A valine on a helix of bacterial 6-phospho-3-hexuloisomerase lies at the heart of this target site, where both helices of a 78-residue minibinder converge. All structures and binding effects described here come from computation, not experiment.

Target sequence: MEVKNILDNITKELAQTIHDLDEAQLQELEKQIKKADKIFVAGAGRSLMMIRGLAMRLMHMGFTAYVVGETVTPAIEEDDLLIIASGSGSTSTLAVMAEKCKKTNAKLALITANKDSIIGKLADFIIDVKTTTSIQPGGNTFEQMVLLLGDAIIIDITSSRSLDENNAILMGKHANLE

Starting binder: GRRLSTLEDYLEAREEFLEEVAAIDSFAGDDGIDSDEDIEFYVLAFVQYVKEQDDGVSEAQLQEFAERFEEYLRRRRQ

The two are predicted to dock like this:
Amino acid sequence: MEVKNILDNITKELAQTIHDLDEAQLQELEKQIKKADKIFVAGAGRSLMMIRGLAMRLMHMGFTAYVVGETVTPAIEEDDLLIIASGSGSTSTLAVMAEKCKKTNAKLALITANKDSIIGKLADFIIDVKTTTSIQPGGNTFEQMVLLLGDAIIIDITSSRSLDENNAILMGKHANLE
Amino acid sequence: GRRLSTLEDYLEAREEFLEEVAAIDSFAGDDGIDSDEDIEFYVLAFVQYVKEQDDGVSEAQLQEFAERFEEYLRRRRQ
């Protein structure tokens, strides 16, 4: 197989997954992002890698965003939002984070491929990413969707401004020691 | 992979899991494991941890590890 043919098949799998998303779930998460005091993201492995992209874009657009487990990440509080990305919805350490979030009365959102899961039963809001048979190993399609969902949500939240304005805001906040 | 079957394996897995839980406490405060509902949840989470560490673990072994961890949590509550 050629890499370009594999990329073509990956994009077709993503297109089907996108078609099956529930727009109401996406709009509810946008609403929660806009009203939260602080936004925390969490995940494991490649899902964590992808959801860090959302945290960075949130920061670029003026939100107070953190990744759980980093040195400067503060405690979660009642008016905050935790967004977990977990394909299984049952990763042990993420489940503990979810339980602690619920005990603080902060809001819990879950992006998952398994809404009937340990974390799914705790979540206030769910993005149900329905994945199907894939040529890709493990949870690749889900993990790719986490990145794409984050980007699409930020674009929609900031759509009242022009692209030039959003680019200027992003460039003013982007890390300048790289 | 890793195999988890002995008492020593249980103790190692328990300490590993509890260390990861302790790292989360800086995020969410010092909520204790006090109620029966708390114990049930943390046993469930520990069972998931054991499955993550040993994908071939038997139901019987999971049950034994779950019972040991539940007993451990109940003793700490006292």
């Amino acid at each position: 197989m050629e890499v370009k043919n594999i990329l073509d098949n990956i994009t077709k799998e993503l297109a089907q997954t996108i078609h099956d998303l529930d727009e109401a779930q996406l709009q509810e998460l946008e609403k929660q992002i806009k009203k939260a005091d602080k936004i925390f993201v969490a995940g494991a492995g490649r899902s964590l890698m992808m959801i860090r992209g959302l945290a960075m874009r949130l920061m670029h657009m003026g939100f107070t965003a953190y990744v759980v487990g980093e040195t400067v990440t503060p405690a979660i509080e009642e008016d905050d939002l935790l967004i977990i990305a977990s394909g299984s919805g049952s990763t042990s350490t993420l489940a503990v984070m979810a339980e602690k979030c619920k005990k603080t009365n902060a809001k819990l959102a879950l992006i998952t491929a398994n809404k009937d899961s340990i974390i799914g039963k705790l979540a206030d809001f769910i993005i149900d990413v329905k994945t199907t048979t894939s040529i890709q190993p493990g949870g690749n399609t889900f993990e790719q969707m986490v990145l794409l969902l984050g980007d699409a949500i930020i674009i929609d939240i900031t759509s009242s401004r022009s692209l030039d304005e959003n680019n200027a805001i992003l460039m003013g906040k982007h890390a300048n020691l790289e | 992979g890793r195999r988890l079957s002995t008492l020593e394996d249980y103790l190692e897995a328990r300490e590993e899991f509890l260390e990861e839980v302790a790292a989360i406490d800086s995020f969410a405060g010092d909520d204790g494991i006090d109620s029966d509902e708390d114990i049930e949840f943390y046993v469930l989470a520990f069972v998931q941890y054991v499955k993550e560490q040993d994908d071939g673990v038997s139901e019987a072994q999971l049950q034994e590890f779950a019972e040991r961890f539940e007993e451990y949590l109940r003793r700490r509550r006292q």

The binder surrounds that valine, target V96, with F17, V21 and I24 from helix 1 and F41 and Y42 from helix 2. Every mutation below is in the binder. The starting design is the first running best, and mutations carry forward only when a variant outranks the running best.

What do S26R and A28G, both in helix 1, do?

Prediction: The variant ranks worse. Position 26 stays peripheral, with arginine only brushing target T71 and A75. A28 rests against target K100, whereas glycine hardly reaches it. Losing the methyl group may cost packing and helix stability, though neither mutation is tested alone.

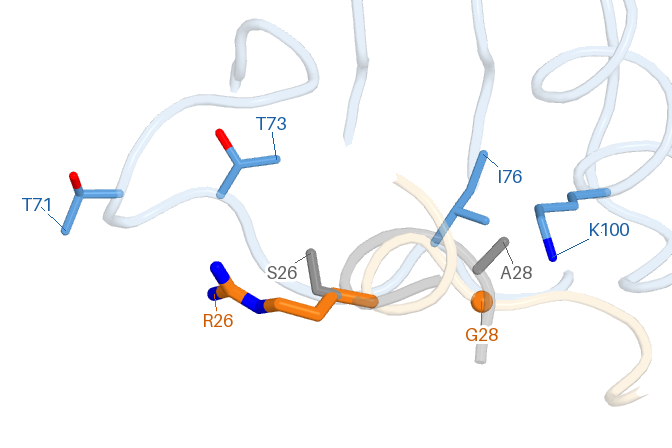
A28G and S26R near target T71, T73, I76 and K100, with old side chains gray, new ones orange and target residues blue. Only one of the repeated predictions is pictured each time, with dashes for its possible hydrogen bonds; the description keeps to bonds found in a majority of the models.

How does E20R in helix 1 fare with F41Y in helix 2?

Prediction: It ranks far worse, and no reliable bound arrangement emerges. Beforehand, E20 lies against target T93, and F41 nestles among target A95, V96, E99, I118 and L122. An added hydroxyl may suit that largely nonpolar patch poorly, but the charge reversal could also contribute.

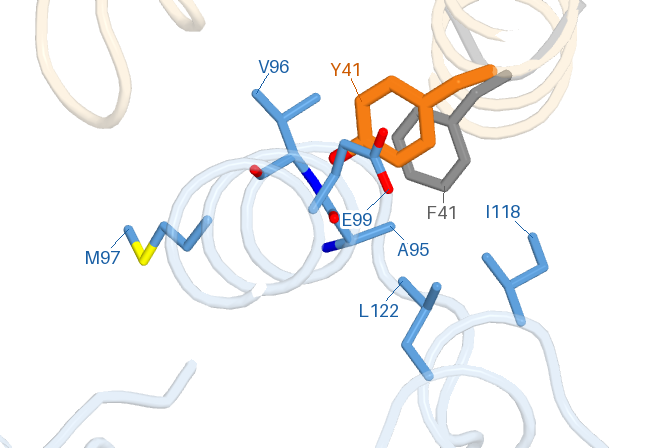
F41Y overlaid on the earlier pose, among target A95, V96, E99, I118 and L122.

What follows from S26A in helix 1 and A45Q in helix 2?

Prediction: Binding is predicted to weaken greatly, with no dependable model of the complex. S26 only grazes target A75, as A45 does target S92 and V96. Glutamine may be too large for the space at 45, although such faint contacts leave the cause uncertain.

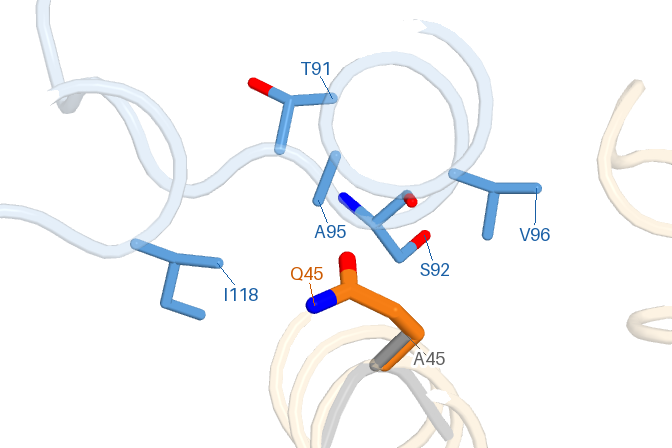
A45Q overlaid on the earlier pose, near target S92, A95 and V96.

Where do E20Y and S26Q in helix 1 leave the design?

Prediction: It ranks far worse. Tyrosine keeps the contact with target T93, while Q26 finds no lasting partner. Elsewhere, binder F41 loses its packing against target V96, suggesting that the pair disturbs the central fit.

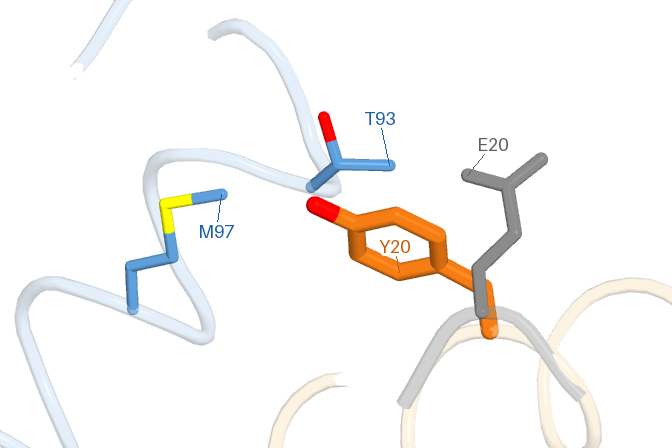
E20Y beside target T93 and M97.

What comes of D25E in helix 1 with D38N in helix 2?

Prediction: The variant is predicted to bind worse. D25's salt bridge to target K100 dwindles to a glancing touch. Position 38 trades its bridge to target K103 for a hydrogen bond to target E99, formerly a like-charged neighbor. Binder D31 and D34 pick up bridges to these lysines, apparently without making up the loss, and binder F27 loses contact with target L82.

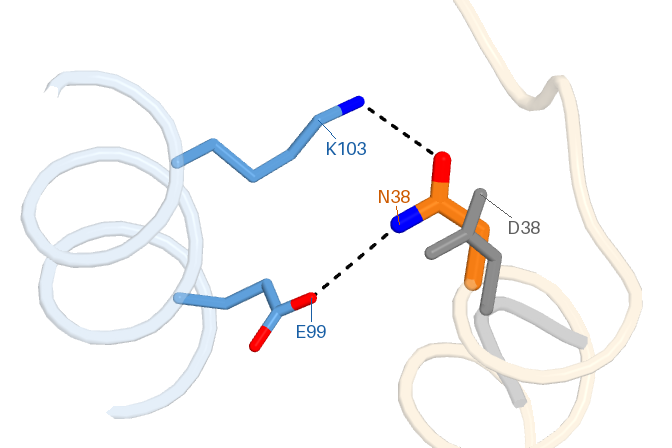
D38N beside target E99 and K103.

How do I24L in helix 1 and E52D in helix 2 affect binding?

Prediction: They are predicted to weaken it sharply. Leucine still sits against target V96, M97 and K100, and aspartate retains the hydrogen bonds to target S92. Binder F27 and Y49 even gain packing against target M97 and S92, respectively. The contacts do not explain the drop.

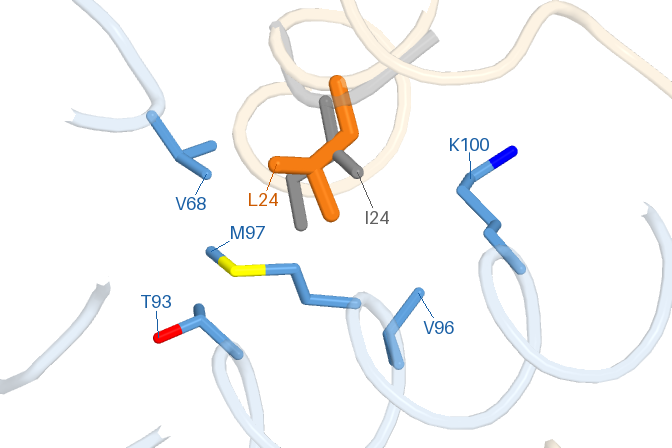
I24L among target V68, T93, V96, M97 and K100.

What if I24L is combined with F27V in helix 1 and Y42N in helix 2?

Prediction: The variant ranks far worse and cannot be placed reliably on the target. In the running best, F27 fills a pocket of target F40, V68, I76 and L82, while I24 and Y42 cover target V96. Removing both aromatic rings probably sacrifices much nonpolar packing.

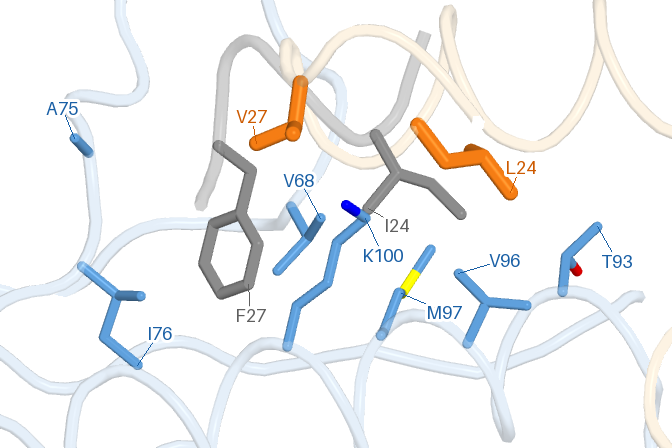
I24L and F27V overlaid on the earlier pose, near target V68, I76, V96 and M97.

What is the effect of I24A and D25H in helix 1?

Prediction: Much weaker binding is expected. Alanine keeps target M97 but loses isoleucine's contacts with V96 and K100. Histidine leans on target K100 without aspartate's salt bridge. Lost bulk and lost charge may both matter.

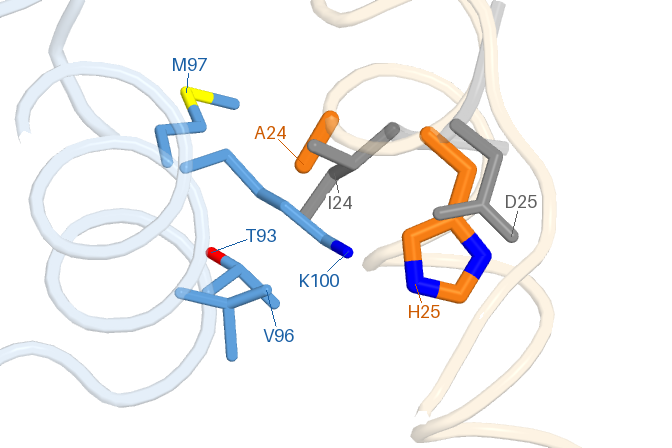
I24A and D25H beside target T93, V96, M97 and K100.

How does I24L fare alongside A13V, also in helix 1?

Prediction: This variant ranks better and becomes the running best. Neither alanine nor valine at 13 makes a steady target contact. L24 keeps target V96, M97 and K100, and binder F27 gains packing against M97. That gain also appears with I24L and E52D, so it cannot alone account for the result: E52D may be harmful, A13V may help indirectly, or both.

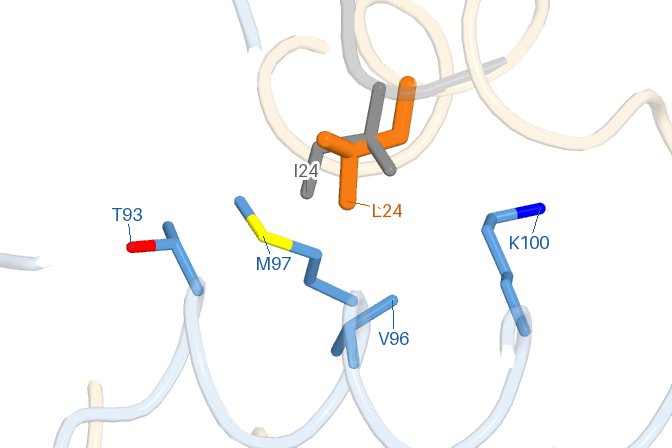
I24L beside target T93, V96, M97 and K100.

What happens with A28G in helix 1 and Y49F in helix 2?

Prediction: The pair ranks far worse than the new running best. F49 meets target S92 more fully than tyrosine does, but glycine again gives up alanine's packing against target K100. Both variants carrying A28G fall behind, which casts suspicion on glycine without isolating it.

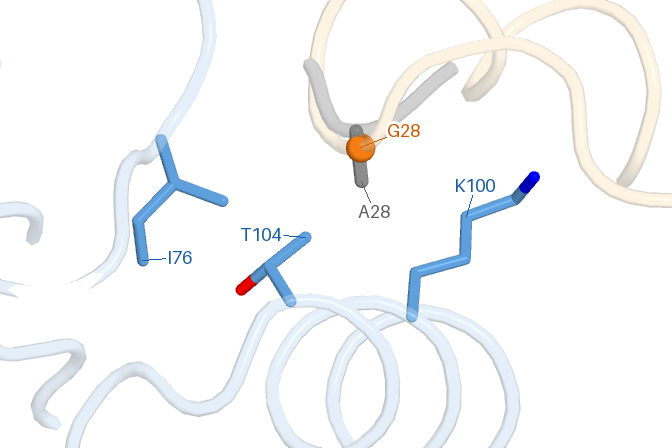
A28G near target I76, K100 and T104.

What do L44M and Q48D do in helix 2?

Prediction: They are predicted to weaken binding greatly. L44 and Q48 both press against target I118, and Q48 also against target S92, but their replacements only skim the surface. A short, charged aspartate seems a poor neighbor for the nonpolar I118.

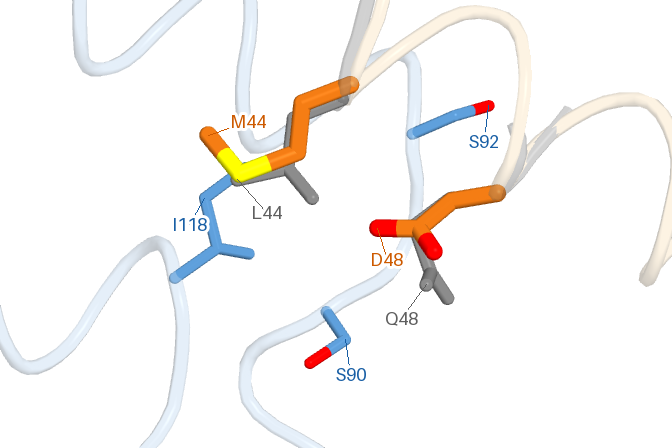
Q48D and L44M beside target S90, S92 and I118.

How does helix 2 respond to D38E and A45R?

Prediction: The design ranks far worse, with no trustworthy bound structure. D38 originally pairs with target K103, and A45 lies just within reach of target S92 and V96. As with glutamine, a long side chain at 45 may crowd the interface, though a disturbed salt bridge is also possible.

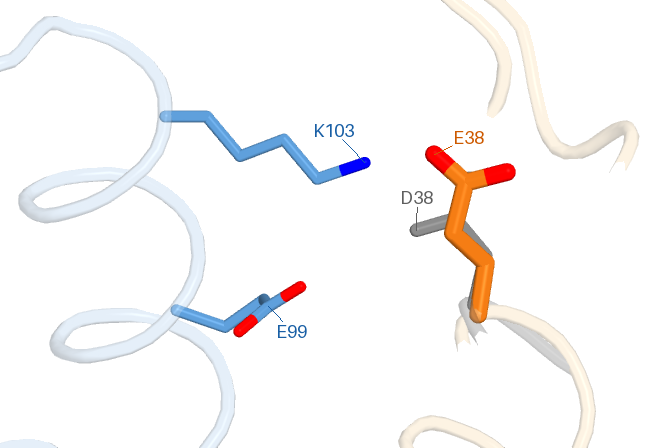
D38E overlaid on the earlier pose, beside target E99 and K103.

What results from F27L in helix 1 with Y42R and E52L in helix 2?

Prediction: The variant is predicted to bind far worse, and its placement is unresolved. It removes the ring from the pocket by target I76, puts a charge where Y42 meets target V96, and drops the carboxylate that hydrogen-bonds to target S92. Any of these could be responsible.

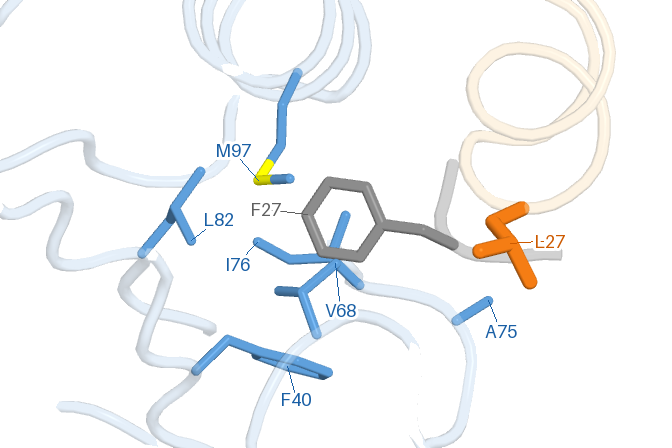
F27L overlaid on the earlier pose, among target F40, V68, I76, L82 and M97.

Where does a variant with Y42A and L44E in helix 2 rank?

Prediction: It ranks far worse, and no convincing complex is modelled. Y42 and L44 cover target V96 and I118, respectively, in the running best. Shrinking one and charging the other plausibly leaves those nonpolar residues poorly matched.

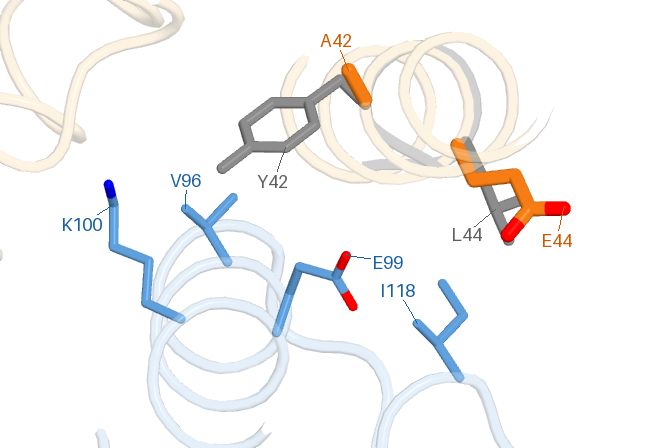
Y42A and L44E overlaid on the earlier pose, near target V96, E99, K100 and I118.

What about E20A in helix 1 with D30Y in the loop?

Prediction: The ranking is essentially unchanged. Alanine loosens the contact with target T93, and tyrosine loses D30's faint touch on target K100. Neither contact appears critical, unless opposing effects cancel.

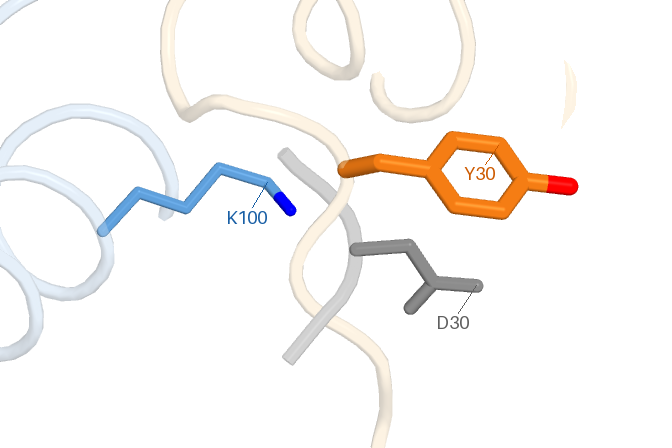
D30Y near target K100.

How do E19A and S26R in helix 1 fare with Q48L in helix 2?

Prediction: Together they are predicted to strengthen binding, and all three carry forward. Position 19 has no steady target contact before or after. Where S26 only brushes target P74 and A75, R26 hydrogen-bonds to the backbone of target E70. L48 keeps target S92 and I118 and adds S90, and its nonpolar side chain plausibly suits I118. No single mutation can take the credit, and S26R also appears in a variant that ranks worse.

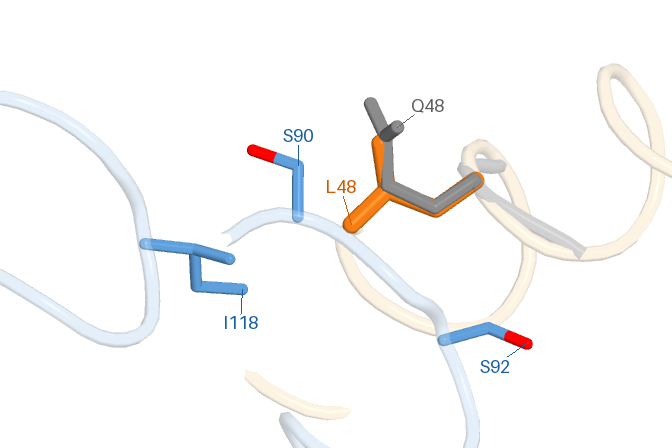
Q48L beside target S90, S92 and I118.

The overall best design carries A13V, E19A, I24L, S26R and Q48L. It ranks far better than the start, and its interface is predicted with confidence.

Final binder: GRRLSTLEDYLEVREEFLAEVAALDRFAGDDGIDSDEDIEFYVLAFVLYVKEQDDGVSEAQLQEFAERFEEYLRRRRQ

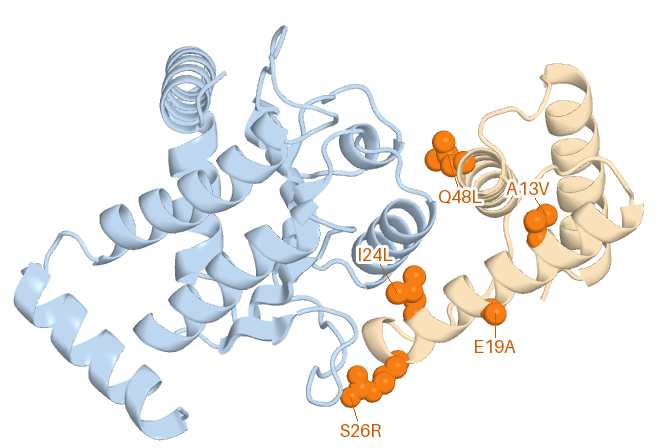
The final complex, with the target pale blue, the binder pale orange and side chains that differ from the start as orange spheres.

The predictions favor a binder that covers this target's nonpolar patches. Binder F27 fills the pocket of target F40, V68, I76, L82 and M97, with a backbone hydrogen bond to I76. Binder F17, V21, L24, F41 and Y42 enclose target V96, while leucines at 44 and 48 cover target I118. Around this core, the favored design keeps aspartates at 25 and 38 for target K100 and K103 and glutamate at 52 for target S92, and adds arginine at 26 for the backbone of target E70.

Because the mutations come in groups, the cautions are inferences. The predictions favor keeping alanine at binder positions 28 and 45, avoiding glycine at the first and long side chains at the second. They also argue against losing the rings at 27 and 42, adding a hydroxyl at 41, shrinking 24 or 52, and placing acidic side chains at 44 or 48.